# Mutating a nanobody against an ABM domain-containing protein

The starting design is a nanobody (VHH) modelled on a largely helical surface of an ABM domain-containing protein from Actinomycetota.

Target sequence: MLVVTRFVVEDPAGFPERAHAALGALAACPGYLRGSLGRAYDDPAHWTILTEWASVGAYRRALSNFDVKMHATPLLAQSLDEPSAFEELAVVAPGGELTVTASDRA

Starting nanobody: EVQLVESGGGLVQAGGSLRLSCAASGFTVSDYDTGWYRQAPGKQRVVVASITYDGSTGYPDSVKGRFTISRDNAKNTVYLQMNSLKPEDTAVYYCAKELSDFSLKEHWGQGTQVTVSS

Backbone model:
Amino acid sequence: MLVVTRFVVEDPAGFPERAHAALGALAACPGYLRGSLGRAYDDPAHWTILTEWASVGAYRRALSNFDVKMHATPLLAQSLDEPSAFEELAVVAPGGELTVTASDRA
Amino acid sequence: EVQLVESGGGLVQAGGSLRLSCAASGFTVSDYDTGWYRQAPGKQRVVVASITYDGSTGYPDSVKGRFTISRDNAKNTVYLQMNSLKPEDTAVYYCAKELSDFSLKEHWGQGTQVTVSS
């Protein structure tokens, strides 16, 4: 399961530290697989946090975790108002075969 | 429409108690995480109590043992019992429908002032 949040940050002072804290709280939750903080090459005000989860349920339980409510959800609530949660429908590793999964949303 | 209306704030002496109420409409409180947040002047809004849809509770160390969140599902109302109040608890207190689904939108009440005098 994929989560993509995007941010427009006019004054980046302190933003990376908040993002590190948010990722740290999320990473402590069961079912967290990986996460990244990124900044756009073409627009330095534009940032993204990407996370990957074993299941939709794992992500939903993480949002209910109290440490996540203290350190992550205040930042995530400042993201752009757009879809952020995605099914992972196709995956391929370097040199590997494509793995395809049917959508649960039919 | 989601609405949250806080009440029960006021002026209290240090060591005293207050009970805050949050009347919710537009959603069922037992289906979502809800919480109490506070904002002191010049500071960021911070969580002071949370209750999950299944009834589990959480508190930061600064209020643990002094504050208790509860809810009455029949009244669609969330409560915050605040005991052993300190001057540093002075803030505007907000009730919130918390992030617990794919939407990253929080819904807030208008807040109730709590002032703790020494």
């Amino acid at each position: 399961m994929l989560v993509v949040t995007r941010f427009v940050v006019e004054d980046p002072a302190g933003f990376p530290e908040r993002a590190h804290a948010a990722l740290g709280a999320l990473a402590a939750c069961p079912g967290y697989l990986r996460g990244s903080l990124g900044r756009a090459y073409d627009d330095p005000a534009h940032w993204t946090i990407l996370t990957e989860w074993a299941s939709v349920g794992a992500y939903r339980r993480a949002l209910s975790n109290f440490d996540v409510k203290m350190h992550a959800t205040p930042l995530l609530a400042q993201s752009l108002d757009e879809p952020s949660a995605f099914e992972e429908l196709a995956v391929v590793a370097p040199g590997g075969e494509l793995t395809v999964t049917a959508s649960d949303r039919a | 429409e989601v609405q949250l209306v806080e009440s029960g704030g006021g002026l209290v002496q240090a060591g005293g108690s207050l009970r805050l109420s949050c009347a919710a409409s537009g959603f069922t409180v037992s289906d979502y995480d809800t919480g109490w947040y506070r904002q002191a002047p010049g500071k960021q809004r911070v969580v002071v109590a949370s209750i999950t849809y299944d009834g589990s509770t959480g508190y930061p160390d600064s209020v643990k043992g002094r504050f208790t969140i509860s809810r009455d599902n029949a009244k669609n109302t969330v409560y915050l019992q605040m005991n052993s109040l300190k001057p540093e608890d002075t803030a505007v207190y907000y009730c919130a429908k918390e992030l617990s689904d794919f939407s990253l939108k929080e819904h807030w009440g208008q807040g109730t002032q709590v002032t703790v005098s020494s």

Residues are numbered sequentially along each chain, not by an antibody scheme. All structures and binding effects described here are computed, and none is measured.

The nanobody's Asp33 in CDR1 and Glu98 in CDR3 form salt bridges with target Lys69, and Asp33 also hydrogen-bonds to target Ser64. Ser50 in CDR2 hydrogen-bonds to the same lysine and joins framework residues Val47 and Pro60 around target Phe66. Along CDR3, Leu99 rests on target Thr73 and Ala77, Phe102 on target Val56, Arg60 and Ala85, and Glu106 on target Ala77, while Lys105 pairs with target Asp81.

## Asp33Ser + Gly58Lys

Asp33Ser + Gly58Lys is predicted to be strongly deleterious. Serine cannot reproduce the aspartate's salt bridge to target Lys69, and the new CDR2 lysine adds bulk and charge where glycine only grazes target Phe66. The mutant cannot be placed reliably on the target, and either mutation could be responsible.

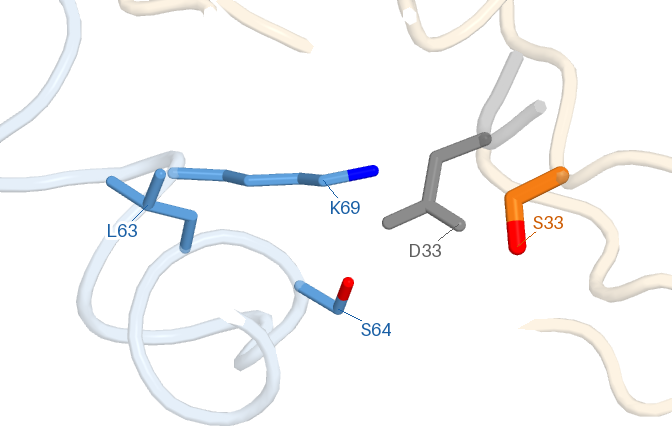
Asp33Ser is shown with the old side chain in gray, the new one in orange, and target Leu63, Ser64 and Lys69 in blue. Each close-up shows one of several predicted models, with close polar atoms joined by dashes; the text follows the consensus of the predictions, so the two can differ.

## Leu104Phe

With Leu104Phe, the modelled interaction gets weaker. The CDR3 leucine brushes several target residues, including Thr5, Tyr59 and Leu76, whereas the ring packs against Thr5 and Leu76. Binder Lys105 gains packing on target Asp81, but binder Glu106 loses it on target Ala77. Closer contact at one position may come at a neighbour's expense.

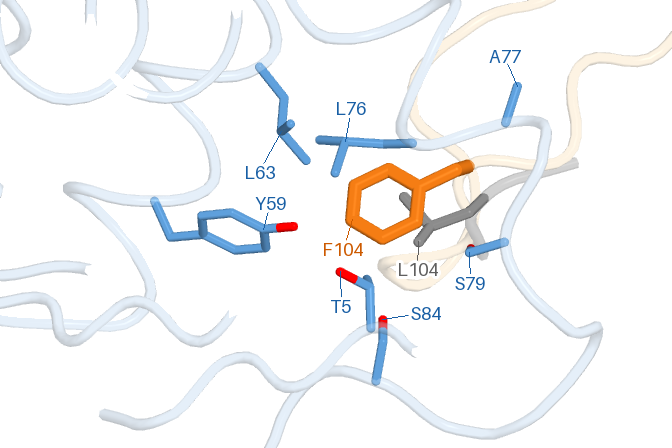
Leu104Phe appears among target residues including Thr5, Tyr59 and Leu76.

## Asp33Trp + Ser50Trp + Phe102Leu

Asp33Trp + Ser50Trp + Phe102Leu is expected to hurt greatly. Two small polar partners of target Lys69 become bulky rings, while the side chain against target Val56, Arg60 and Ala85 shrinks. Crowding and lost charge pairing are plausible causes, but no dependable bound structure emerges to check them against.

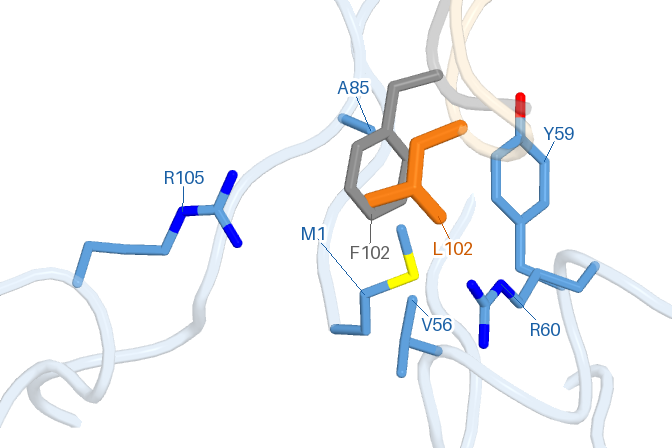
Phe102Leu is drawn with nearby target residues, including Val56, Arg60 and Ala85.

## Asp33Glu + Leu104Ile

The modelled interaction gets much weaker with Asp33Glu + Leu104Ile. Both mutations are conservative, yet the nanobody's placement becomes uncertain. Glutamate may be too long to engage target Ser64 and Lys69 as aspartate does, or isoleucine's branching may fit poorly near target Leu76. The starting design remains the running best.

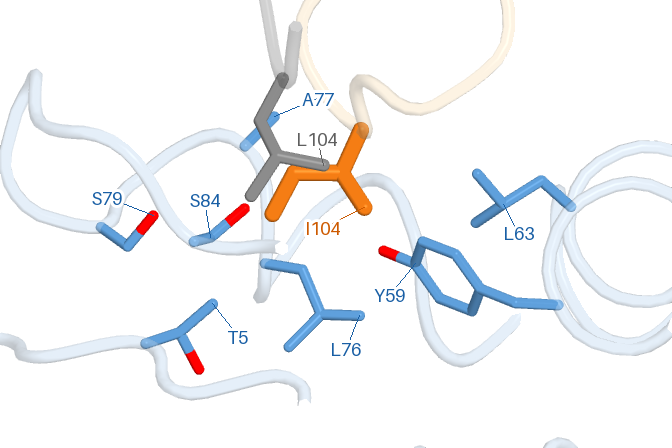
Leu104Ile is shown near target Thr5, Tyr59, Leu63 and Leu76.

## Asp101Arg

Asp101Arg is predicted to be beneficial, and this mutant becomes the running best. The CDR3 aspartate only skims target Leu63, whereas arginine lies against target Val56, Tyr59 and Arg60. Binder Thr52, Tyr53 and Leu99 gain packing on target Ser64, Arg60 and Leu76, respectively, although binder Phe102 draws away from target Val56 and Ala85. The added packing appears to outweigh the cost of a positive charge beside target Arg60.

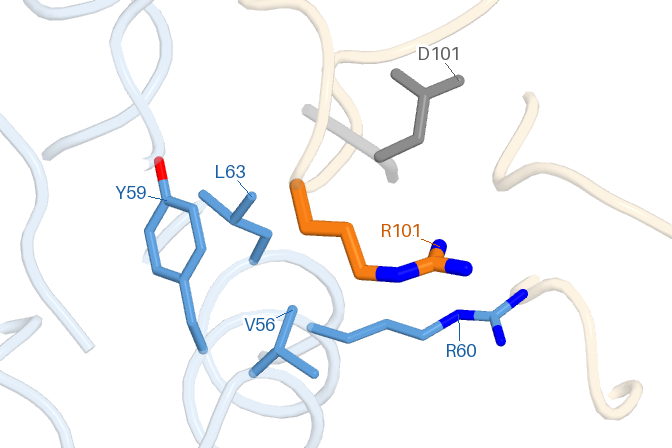
Asp101Arg appears with target Val56, Tyr59, Arg60 and Leu63.

## Tyr53Asp + Tyr59Phe + Leu104Tyr

Against the new running best, Tyr53Asp + Tyr59Phe + Leu104Tyr is expected to hurt. Binder Tyr104 meets target Thr5, Leu76 and Ser84 and hydrogen-bonds to the target's own Tyr59. However, the short Asp53 hardly reaches target Arg60, despite its complementary charge, and binder Thr52 loses its packing on target Ser64. Binder position 59 stays at the fringe of target Phe66. The CDR2 losses may outweigh the gains, though the three effects cannot be separated.

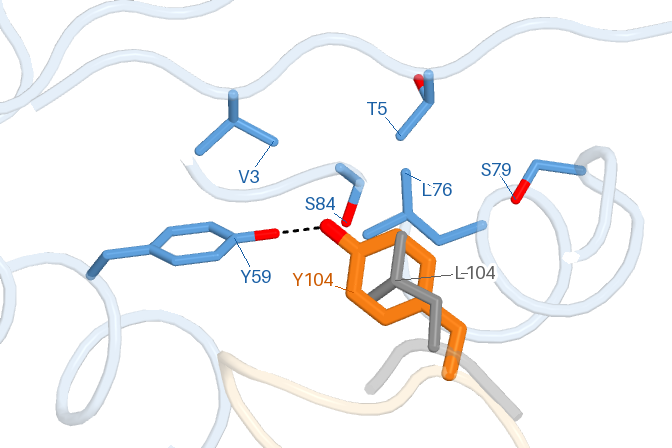
Leu104Tyr is drawn among target residues including Thr5, Tyr59, Leu76 and Ser84.

## Arg101Lys

Arg101Lys makes the modelled interaction weaker. Lysine lies against the same target residues, Val56, Tyr59 and Arg60, with the same like-charge proximity, so the contacts do not explain the difference. Arginine's longer reach or flat guanidinium group may suit this surface better.

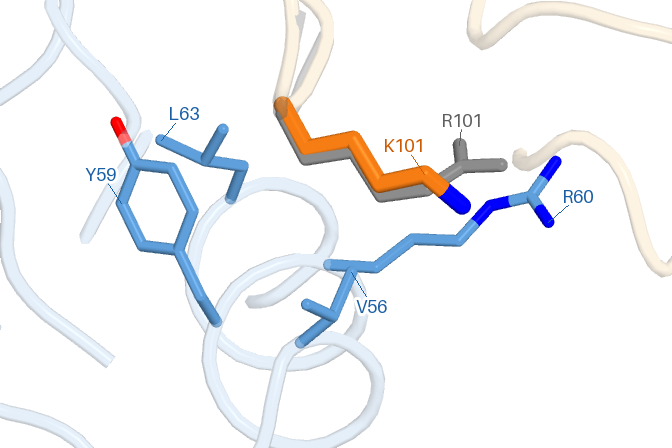
Arg101Lys is shown beside target Val56, Tyr59, Arg60 and Leu63.

## Leu104Phe alongside Arg101

Leu104Phe is predicted to be deleterious in this background too. The ring again replaces glancing contacts with packing on target Thr5 and Leu76, this time with no evident loss elsewhere. The contacts leave the penalty unexplained, and the earlier loss at binder Glu106 cannot account for both results.

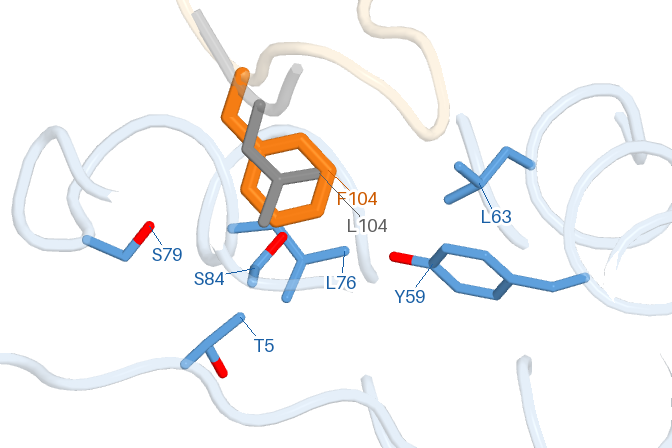
Leu104Phe appears near target Thr5, Tyr59, Leu63 and Leu76.

## Phe102Trp

Phe102Trp is predicted to be neutral and is not kept. In the running best, binder Phe102 only brushes target Arg105, and tryptophan adds just a light touch on target Val56. The larger ring seems to find little extra surface to bury.

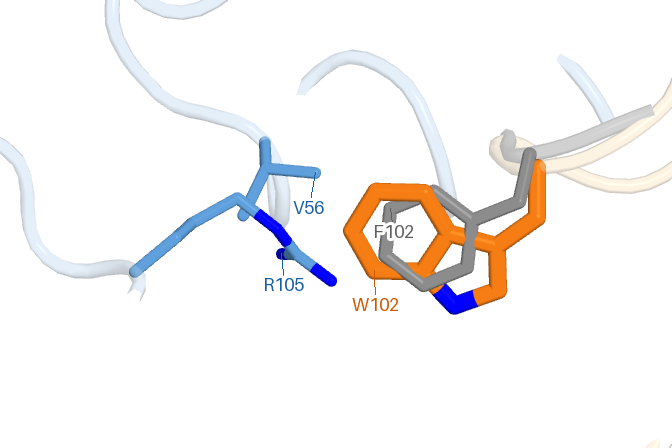
Phe102Trp is drawn with target Val56 and Arg105.

## Tyr59His + Leu99Ile

The modelled interaction gets stronger with Tyr59His + Leu99Ile, and both mutations join Arg101 in the running best. Binder His59, like the tyrosine, only grazes target Phe66. Binder Ile99 keeps the packing on target Thr73 and Leu76 but gives up Ala77. Meanwhile, binder Phe102 returns to target Val56, and binder Ser50 loses its hydrogen bond to target Lys69. Isoleucine may settle CDR3 more favorably, but neither mutation is tested alone.

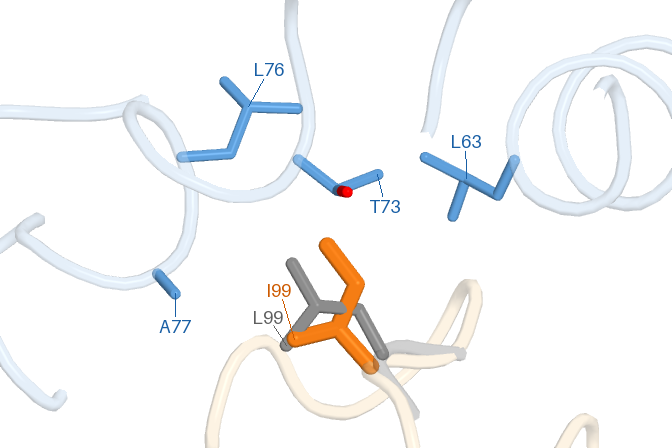
Leu99Ile is shown with target Leu63, Thr73, Leu76 and Ala77.

## Thr52Leu + Phe102Val

Thr52Leu + Phe102Val is expected to hurt badly. Binder Leu52 still rests on target Ser64, while Val102 contacts target Ala85 in place of Val56. Binder Tyr53, Ile99 and Arg101 lose packing on target Arg60, Leu76 and Val56, respectively, suggesting that both CDR2 and CDR3 loosen.

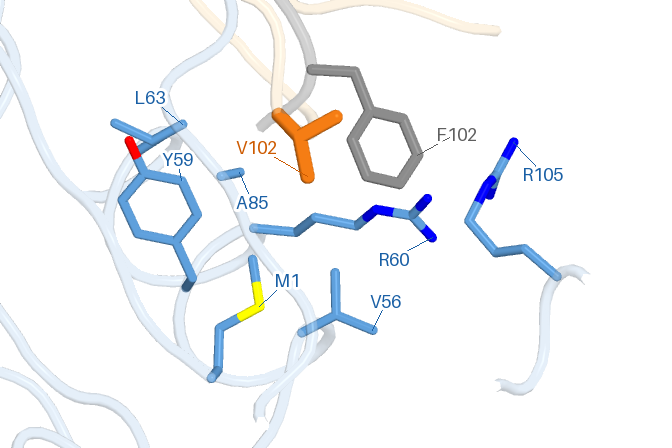
Phe102Val appears among target residues including Val56, Arg60 and Ala85.

## Ser56Thr + Glu98Gln + Leu104Phe

Ser56Thr + Glu98Gln + Leu104Phe leaves the modelled interaction about as strong as before, so the running best stands. Binder position 56 in CDR2 makes no lasting contact in either form, and uncharged Gln98 gives up the salt bridge to target Lys69.

The nanobody also shifts, and its Phe104 now nestles among target Leu26, Tyr59, Leu63, Thr73 and Leu76. Binder Arg101, Phe102 and Lys105 gain hydrogen bonds involving backbone atoms, while binder Tyr53 and Ile99 lose packing. The gains and losses appear to cancel.

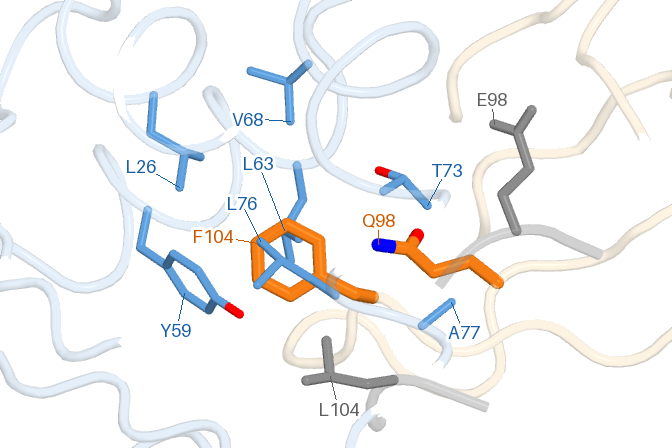
Leu104Phe and Glu98Gln are drawn with target residues including Leu26, Tyr59, Leu63, Thr73 and Leu76.

## Thr52Leu

On its own, Thr52Leu is predicted to be strongly deleterious. Both side chains pack against target Ser64, so the contacts offer no explanation, though a larger, nonpolar residue may be a poor match for this polar spot. This mutation could be enough to explain the predicted loss with Thr52Leu + Phe102Val, which leaves the valine's own effect unknown.

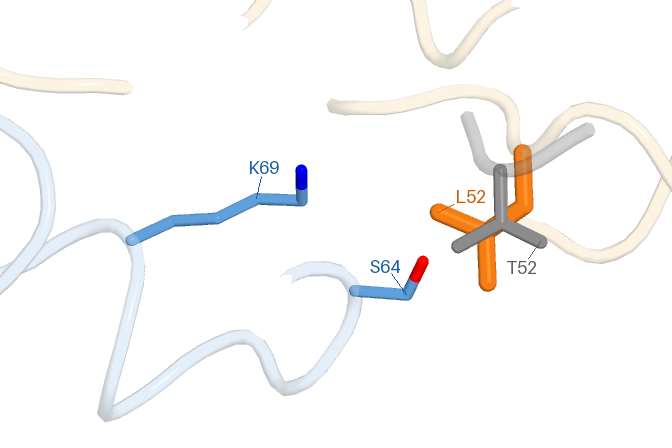
Thr52Leu is shown beside target Ser64 and Lys69.

## His59Tyr + Arg101Gly

With His59Tyr + Arg101Gly, the modelled interaction gets weaker. Binder position 59 remains peripheral, while glycine forfeits arginine's packing on target Val56, Tyr59 and Arg60. Binder Asp33 and Thr52 also lose packing on target Ser64, although binder Ser50 regains its hydrogen bond to target Lys69. The missing arginine is the likelier cause, in keeping with Arg101Lys, but the reversion may contribute.

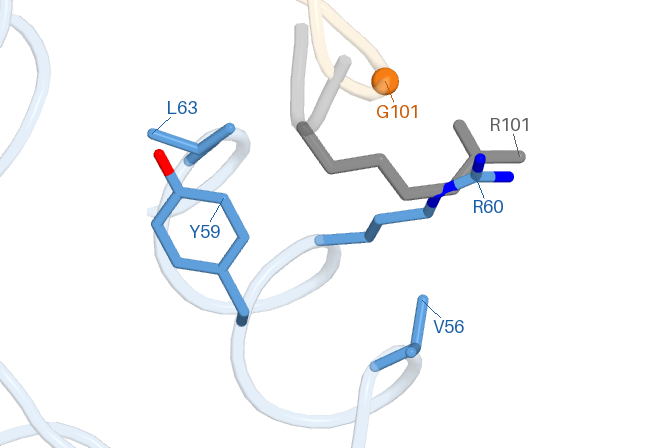
Arg101Gly appears with target Val56, Tyr59, Arg60 and Leu63.

## Glu98Tyr

Glu98Tyr is expected to hurt severely. Tyrosine still lies against target Lys69 but cannot form the salt bridge, which suggests that the charge matters in this arrangement. The neutral mutant containing Glu98Gln also lacks that bridge, so its shifted position may compensate, or tyrosine's bulk may carry an extra cost.

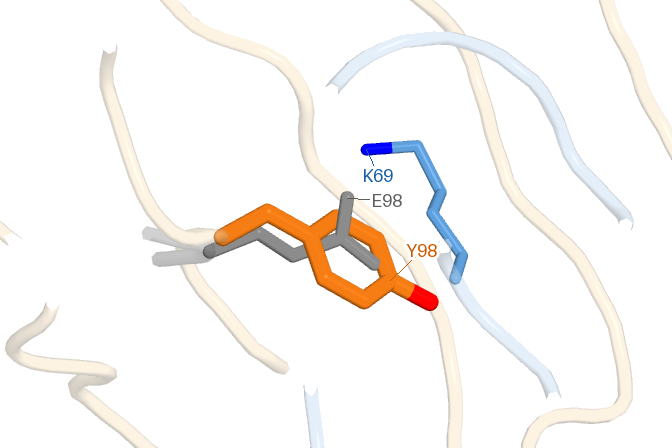
Glu98Tyr is drawn next to target Lys69.

## His59Tyr + Leu104Phe + Glu106Leu

His59Tyr + Leu104Phe + Glu106Leu is expected to help, and all three mutations are kept. The nanobody shifts, and where Leu104 packs only on target Leu76, Phe104 also reaches target Leu26, Tyr59, Leu63 and Thr73. Binder Leu106 covers target Thr73 as well as Ala77, while binder Tyr59 stays at the edge of target Phe66.

The backbone of binder Phe102 gains a hydrogen bond to target Tyr59, and binder Lys105 gains one to the backbone of target Ala77. In exchange, binder Glu98 lets go of target Lys69, and binder Tyr53 of target Arg60. Nonpolar Leu106 may make the shift worthwhile, but no mutant isolates it.

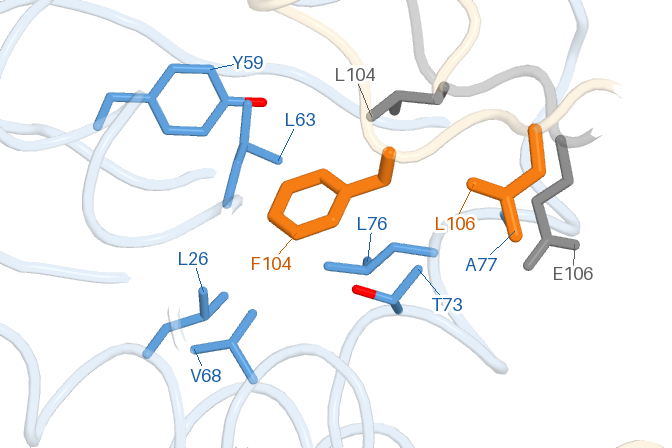
Leu104Phe and Glu106Leu are shown with target residues including Leu26, Tyr59, Leu63, Thr73, Leu76 and Ala77.

## The resulting design

The overall best is Leu99Ile + Asp101Arg + Leu104Phe + Glu106Leu, with binder position 59 back to tyrosine. Its interface is predicted with confidence, and its modelled interaction is much stronger than the starting design's.

Final nanobody: EVQLVESGGGLVQAGGSLRLSCAASGFTVSDYDTGWYRQAPGKQRVVVASITYDGSTGYPDSVKGRFTISRDNAKNTVYLQMNSLKPEDTAVYYCAKEISRFSFKLHWGQGTQVTVSS

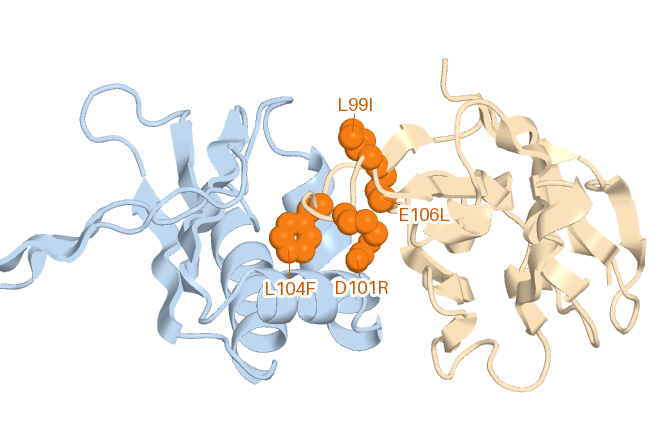
The whole complex shows the target in pale blue and the nanobody in pale orange, with side chains that differ from the start as orange spheres.

## What this target wants from a binder

The predictions favor small polar residues facing target Ser64 and Lys69: aspartate at binder position 33, serine at 50 and threonine at 52. Binder Val47 and Pro60 cover target Phe66 beside them, though neither is varied.

In CDR3, they favor arginine at 101, which ends up hydrogen-bonded to target Ser64, and retain Phe102 against target Val56 and Lys105 along target Ala77, Ser79 and Asp81. With binder Ile99 in place, they favor Phe104 in the largely hydrophobic patch around target Leu26, Leu63 and Leu76, together with Leu106 over target Thr73 and Ala77. That ring depends on context: it is predicted to hurt in both single mutants and reaches the full patch only when the nanobody shifts.

The predictions argue against leucine at binder position 52, tyrosine at 98 and shorter residues at 101. They also suggest leaving binder Asp33 alone, since every mutant replacing it is expected to bind far more weakly, although each carries other mutations too.